# Nanobody variants against a Haloquadratum walsbyi cupin

The site on this cupin type-2 domain-containing protein from Haloquadratum walsbyi posed a problem of mixed chemistry. Aspartates and arginines lay among nonpolar side chains on loops and strands, so a binder had to cover greasy patches while accommodating both signs of charge. All structures and binding effects here were computed, and none was tested experimentally.

Target: MGYQVVDPETVTPVDGRPCELRRLSAATELSNIAINKFRAGPGEQLPLAYHYHESQQEAFYILHGTLSVETPTQIVTVETGELPTVDTESPRRSHNSRDAEEDVVALAVGAPAVDDDVVAYDPETEN

Starting nanobody: QVKLEESGGGLVQAGRSLRLSCAASEHIIKRSNMGWFRQAPGKERESVAVISVSGSYISYADSVKGRFTISRDNAKKTLYLQMNSLKPEDTAVYYCAADDGDGYKWISWGQGTQVTVSS

Folding the sequences together gives this model.
Amino acid sequence: MGYQVVDPETVTPVDGRPCELRRLSAATELSNIAINKFRAGPGEQLPLAYHYHESQQEAFYILHGTLSVETPTQIVTVETGELPTVDTESPRRSHNSRDAEEDVVALAVGAPAVDDDVVAYDPETEN
Amino acid sequence: QVKLEESGGGLVQAGRSLRLSCAASEHIIKRSNMGWFRQAPGKERESVAVISVSGSYISYADSVKGRFTISRDNAKKTLYLQMNSLKPEDTAVYYCAADDGDGYKWISWGQGTQVTVSS
Repeated sequence: MGYQVVDPETVTPVDGRPCELRRLSAATELSNIAINKFRAGPGEQLPLAYHYHESQQEAFYILHGTLSVETPTQIVTVETGELPTVDTESPRRSHNSRDAEEDVVALAVGAPAVDDDVVAYDPETEN
Repeated sequence: QVKLEESGGGLVQAGRSLRLSCAASEHIIKRSNMGWFRQAPGKERESVAVISVSGSYISYADSVKGRFTISRDNAKKTLYLQMNSLKPEDTAVYYCAADDGDGYKWISWGQGTQVTVSS
């Protein structure tokens, strides 16, 4: 039995990322769920590469602004308060529009939390 | 066993150039975003340059913009850092790094290569 409260503002952002990224669940004892918070200004990308997970499902809750989600077939815009989900083996890449007037802020949740689950999707070599 | 291995460091006069190389395993080169980090004596490690797996995203620290160029050759499984117009403040151990592919976590690090810039 254990209880923890994390103030996101006390979690140091990961260096070398294209936007502000805080790994919230890594600051806790949680092991089954990955929780990350990001803030991306206009034109900024999250994550860096087009990819998919073999066993992890993800959900993004949009706290502020509008997120653009790139899929193999289209770009989907997601508004504040909406919840896009990404099933296993579903390639995607996300960004804030270059035309946006504000940051996008979102909470990304993934389960199960696994380290070796990601497969890069490079249009030049993989499709 | 060794996933990332840097080379090309050394002693160089200010104003001159060096090119760092990082040999990566096939697994890393096919799936990971990569970067160069550096750590000067008495300072924390900081990012210098980052490049995505495809090369479509590249960023630089403000202190090196216009002087340093990151690139990767996935066929040769090698990451590069071309460092031009070197300054004494560029003196540091330079590390090659690779992330988890998801872009959340830097998981692999080389042993580092020393770059020393004399005035």

Numbering runs sequentially along each chain, without an antibody scheme. Every change was made in the binder, on the current lead, which was initially the starting nanobody.

## 1. G103S

Under G103S, predicted binding was essentially unaffected, and the change was not kept. This CDR3 position lost its backbone hydrogen bond to target R17, and serine only grazed target R23 and V118. A new hydrogen bond from binder D100 to the target D116 backbone may have compensated.

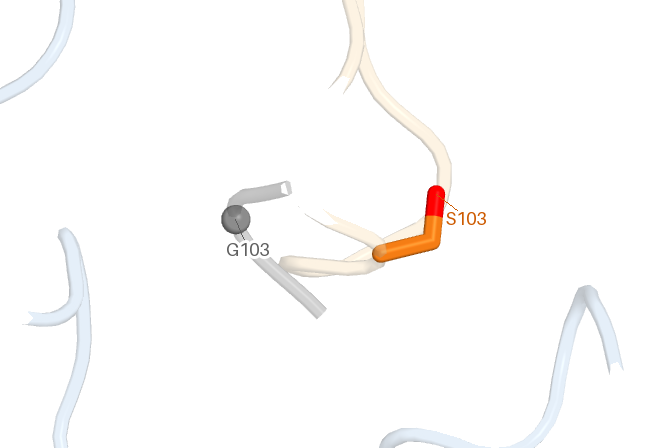
G103S, with the old binder overlaid on the new pose and no target residue near enough to draw; close-ups show old side chains in gray, new ones in orange and target residues in blue. Dashes in these pictures mark polar contacts in a single prediction; the text counts only contacts that most of the models share.

## 2. N33I

With the current lead as the baseline, N33I sharply lowered predicted affinity. In CDR1, asparagine had rested against target L48. Isoleucine might seem a natural partner for leucine, but no reliable pose emerged, suggesting that asparagine's shape or polarity mattered.

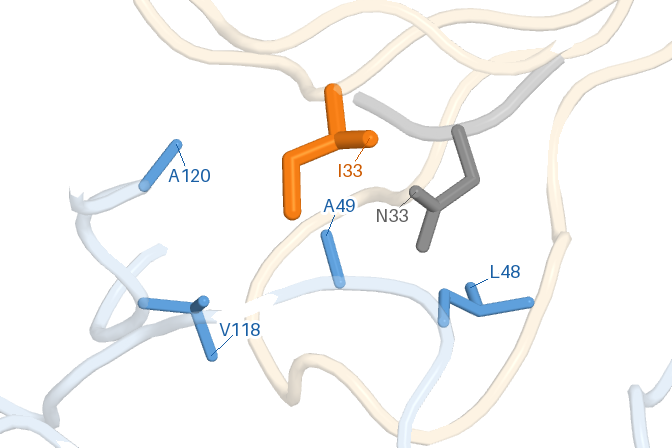
N33I with target L48, A49, V118 and A120.

## 3. S54D+G101Y

Engineered into the current lead, S54D+G101Y roughly preserved modeled binding and was not adopted. CDR2 position 54 made no lasting target contact with either side chain. In CDR3, tyrosine lay against target V118, which glycine had only brushed, but the pair brought no net benefit.

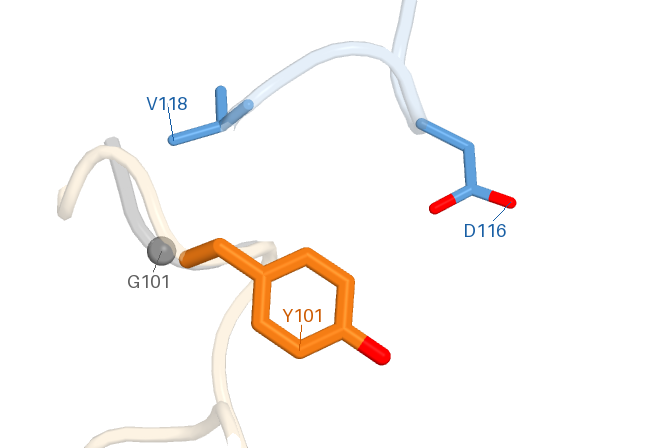
G101Y with target D116 and V118.

## 4. W106M

Under W106M, predicted binding was far worse. The CDR3 tryptophan had hydrogen-bonded to the backbone of target D15 and covered G16 and R17. Methionine offers neither a flat ring nor a side-chain donor, which may explain why no dependable pose was found.

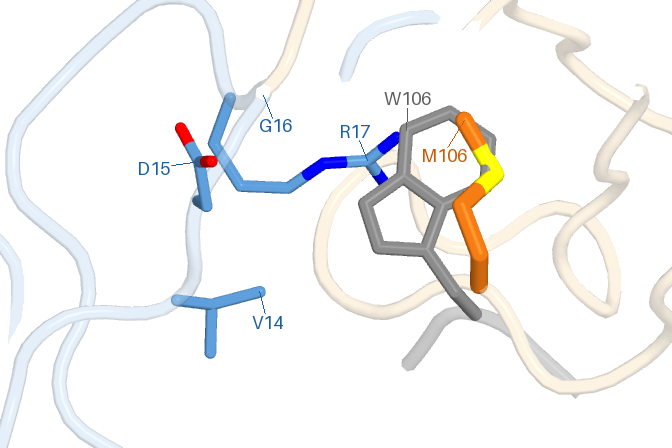
W106M overlaid on the earlier pose, with target V14, D15, G16 and R17.

## 5. R31Y+Y104I

Relative to the current lead, R31Y+Y104I lowered predicted affinity. Binder R31 in CDR1 had hydrogen-bonded to the target V118 backbone, and Y104 in CDR3 had leaned on target L21 and N36. The variant's pose was uncertain, and neither change could be singled out.

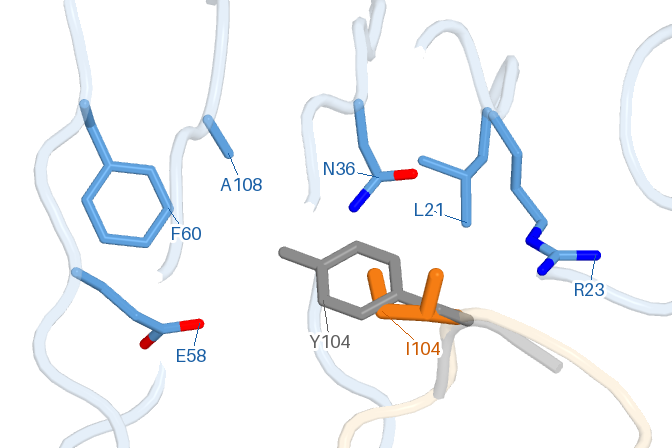
Y104I with target L21, R23, N36 and E58.

## 6. S52Y+D99G

Introducing S52Y+D99G greatly loosened modeled binding and left no trustworthy pose. Binder S52 in CDR2 had touched target L48, while D99 in CDR3 had formed a salt bridge with target R17. Crowding by tyrosine, loss of the charge, or both could have been responsible.

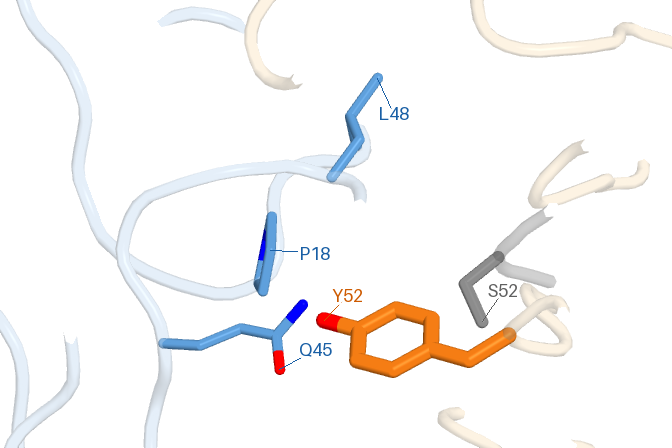
S52Y with target P18, Q45 and L48.

## 7. W106Y

Under W106Y, predicted binding was much worse, with no convincing pose. Tyrosine retained an aromatic ring and a donor, but apparently could not reproduce how the larger indole covered target G16 and R17 while reaching the D15 backbone.

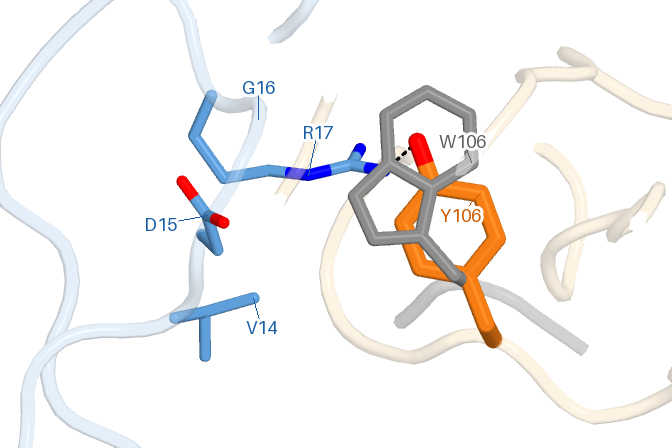
W106Y with target V14, D15, G16 and R17.

## 8. S56H+D102G

Against the current lead, S56H+D102G reduced computed affinity. CDR2 position 56 lost a faint contact with target R93. In CDR3, D102 had hydrogen-bonded to target H51 and touched H53 and V118, whereas glycine only skimmed the surface. Binder Y104 also left target L21 and N36 for a hydrogen bond to R92. These losses may have outweighed removing an acid near target E58.

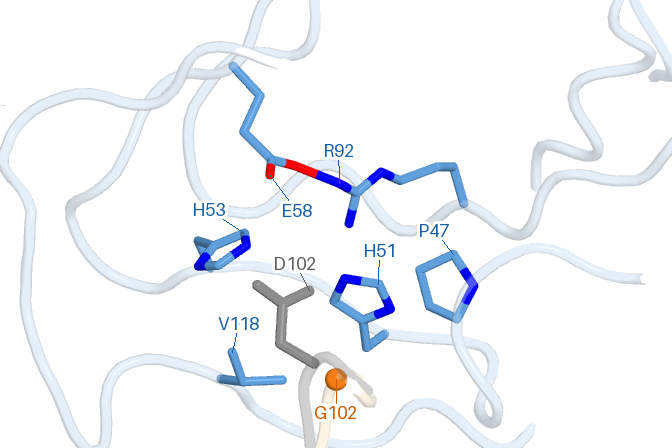
D102G with target H51, H53, E58 and V118.

## 9. G103W

Built into the current lead, G103W severely loosened predicted binding. Glycine's backbone had hydrogen-bonded to target R17, and the variant could not be placed reliably. Since serine had been tolerated, tryptophan's bulk was the likelier problem.

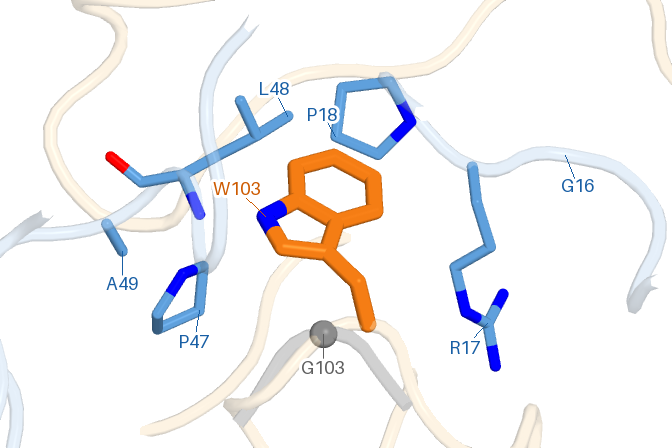
G103W with target R17, P18, P47 and L48.

## 10. G103S+K105E

Under G103S+K105E, predicted binding was better, and this variant became the current lead. In CDR3, K105 had formed a salt bridge with target D115 but lain against the like-charged R23. Glutamate reversed the arrangement, bridging to R23 while sitting near D115. Serine again gave up the backbone bond to target R17. Because G103S alone had been neutral, the charge reversal probably supplied the gain, at least alongside serine.

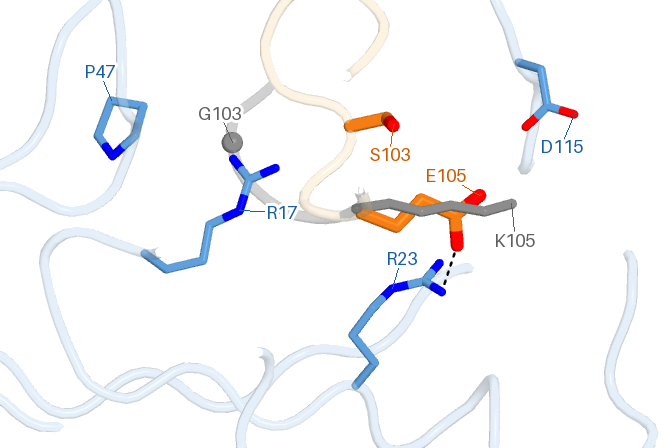
G103S+K105E with target R17, R23, P47 and D115.

## 11. Y57I+S103G

Compared with the current lead, Y57I+S103G greatly lowered predicted affinity. The CDR2 tyrosine had spanned target P18, Q45 and L48, whereas isoleucine reached only L48. Glycine regained its backbone bond to target R17, but binder D102 lost its salt bridge to that arginine. Losing the broad ring plausibly hurt, although the two changes were not separated.

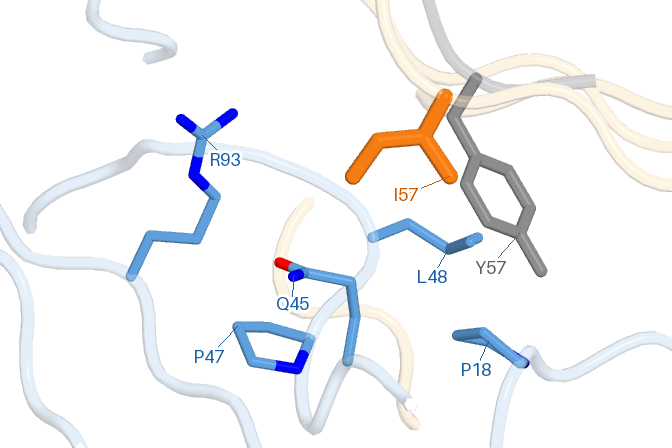
Y57I with target P18, Q45 and L48.

## 12. G101P+S103F

Engineered into the current lead, G101P+S103F loosened modeled binding. Proline met target V118, while phenylalanine lay along target A113, V114 and D115 and made a backbone hydrogen bond to R23. Both engaged more than the residues they replaced, but binder D100 lost its hold on target D116, suggesting a costly rearrangement of CDR3.

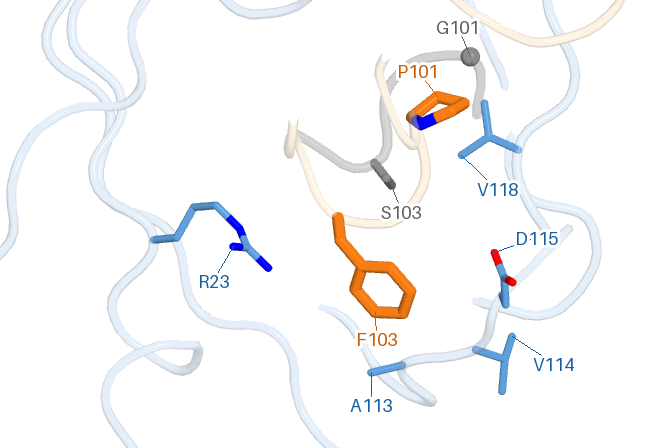
G101P+S103F with target R23, A113, V114, D115 and V118.

## 13. G101L

Under G101L, computed binding was far worse. Leucine contacted target V118 more fully than glycine had, while binder D100 lost target D116 and framework S47 lost some contact with target D15. The contacts did not explain so large a drop, and bulk alone was an unlikely cause, since tyrosine had been tolerated in an earlier background.

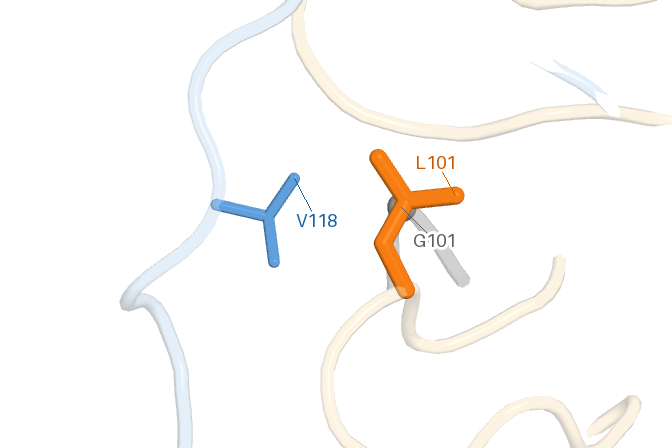
G101L beside target V118, with the old binder overlaid on the new pose.

## 14. N33Q+Y104H

With the current lead as the baseline, N33Q+Y104H sharply lowered predicted affinity and gave no credible pose. Binder N33 had touched target L48, and Y104 had sat against target L21, F38 and P47. A longer amide or a smaller, more polar ring may have fitted these nonpolar surfaces poorly.

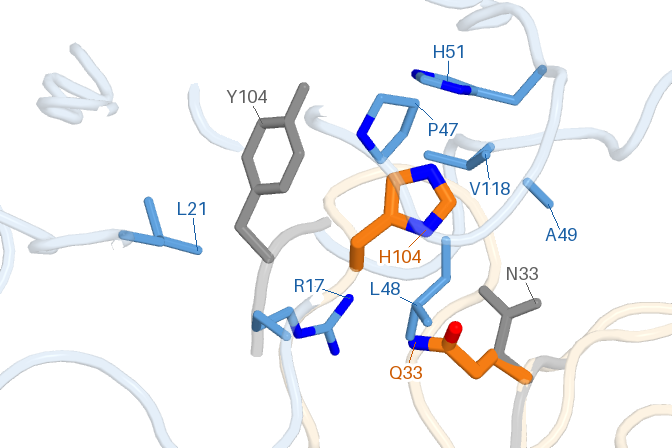
N33Q+Y104H overlaid on the earlier pose, with target L21, P47 and L48 among the neighbors.

## 15. W106S

Introducing W106S greatly loosened predicted binding, and the pose became unreliable. Tryptophan had bonded to the target D15 backbone and lain against R17 and L48. Serine was presumably too small to do both, adding to the evidence that this position needed the indole.

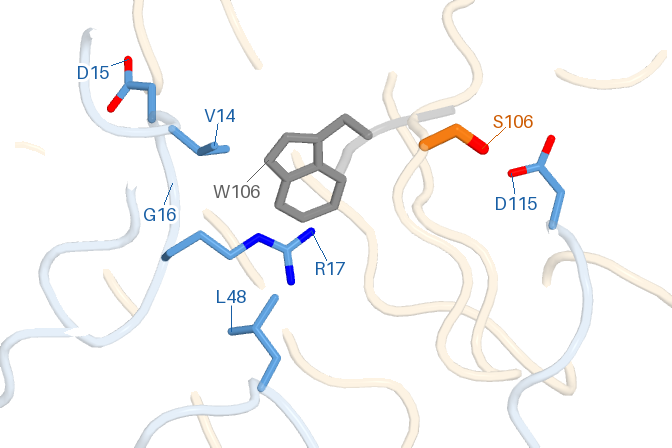
W106S overlaid on the earlier pose, with target D15, G16, R17 and L48.

## 16. D100Q

Under D100Q, predicted binding was better, and the variant became the current lead. This CDR3 glutamine kept aspartate's hydrogen bond to the target D116 backbone and extended its contact to D115. A longer, neutral side chain probably suited this acidic loop better than another carboxylate. Binder D99 lost its salt bridge to target R17, but E105 no longer sat close to target D115.

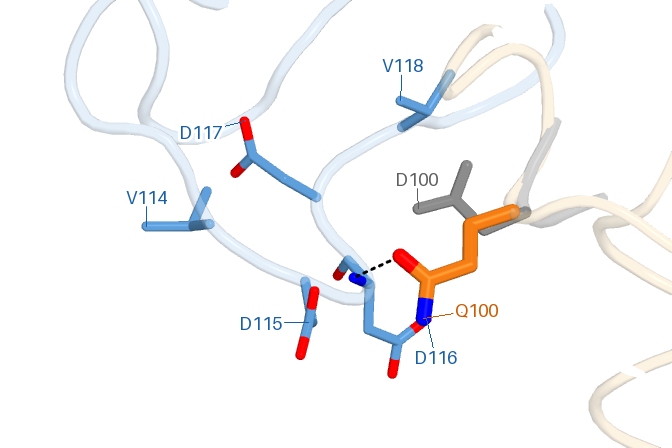
D100Q with target V114, D115, D116, D117 and V118.

## 17. V53M

Relative to the current lead, V53M lowered modeled affinity. Both CDR2 side chains touched target A120, so methionine's length added no partner there. Binder Q100 lost its contact with target D115 and its bond to the D116 backbone, which new salt bridges elsewhere apparently did not offset.

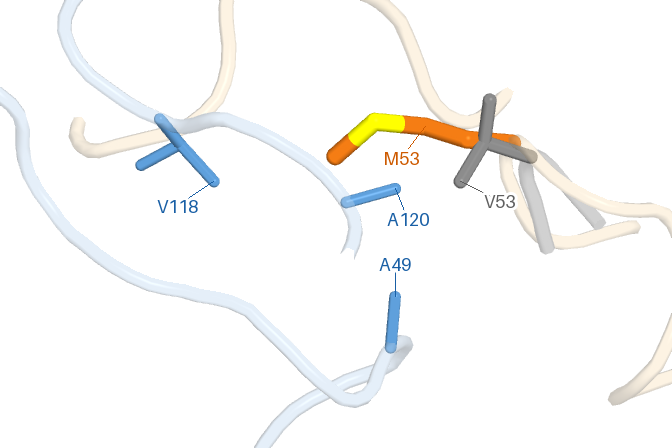
V53M with target A49, V118 and A120.

## 18. Y104D+E105Y

Built into the current lead, Y104D+E105Y loosened predicted binding. Aspartate still touched target L21 and hydrogen-bonded to N36, but lost tyrosine's contact with F38. Tyrosine at 105 stayed against target R23 without the salt bridge. Either loss could have mattered, as could the weakened contacts of binder Q100 and D102.

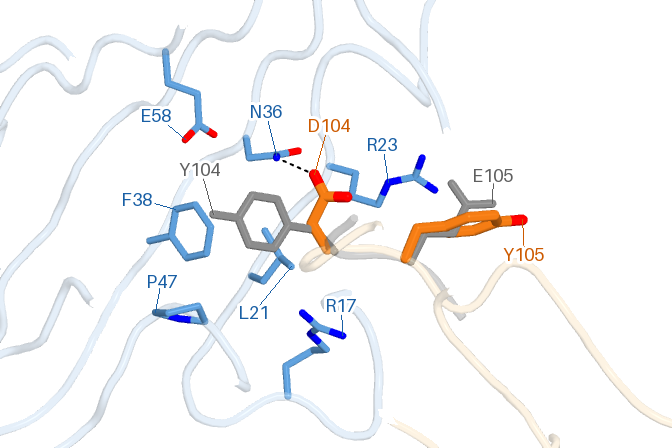
Y104D+E105Y with target L21, R23, N36 and F38.

## The final design

The best design was variant 16, carrying D100Q+G103S+K105E. It had a confidently modeled interface and was predicted to bind far better than the start.

Final nanobody: QVKLEESGGGLVQAGRSLRLSCAASEHIIKRSNMGWFRQAPGKERESVAVISVSGSYISYADSVKGRFTISRDNAKKTLYLQMNSLKPEDTAVYYCAADQGDSYEWISWGQGTQVTVSS

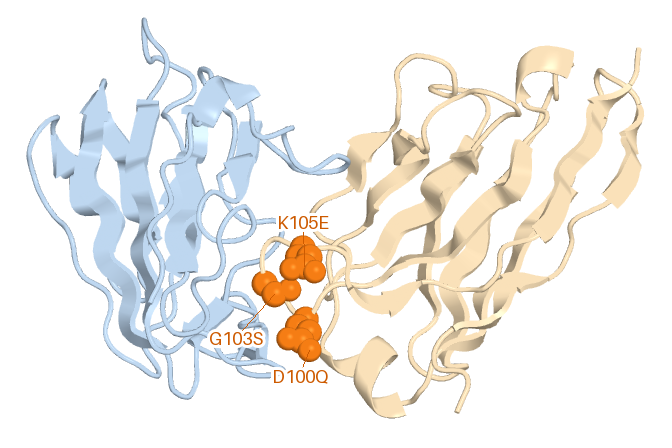
The final complex, with the target in pale blue, the binder in pale orange and side chains that differ from the start as orange spheres.

## What this target wants

The predictions favored a CDR3 matched to local charge: glutamate at 105 against target R23, aspartate at 102 against target R17, and neutral glutamine at 100 along target D115 and D116. They strongly favored tryptophan at 106, bonding to the target D15 backbone, and preferred asparagine to isoleucine at 33 beside target L48, and valine to methionine at 53 beside target A120.

Support for binder Y57 over target P18, Q45 and L48, Y104 against target L21 and F38, and R31 at target D116 and V118 was less direct, since these, like D102, were changed only in pairs. Framework F37 and S47 met target D15 but were never varied.

The models disfavored large aromatics at binder position 103, leucine at 101 and every replacement tried for W106. Extra nonpolar contact tended not to pay when the surrounding hydrogen bonds were lost.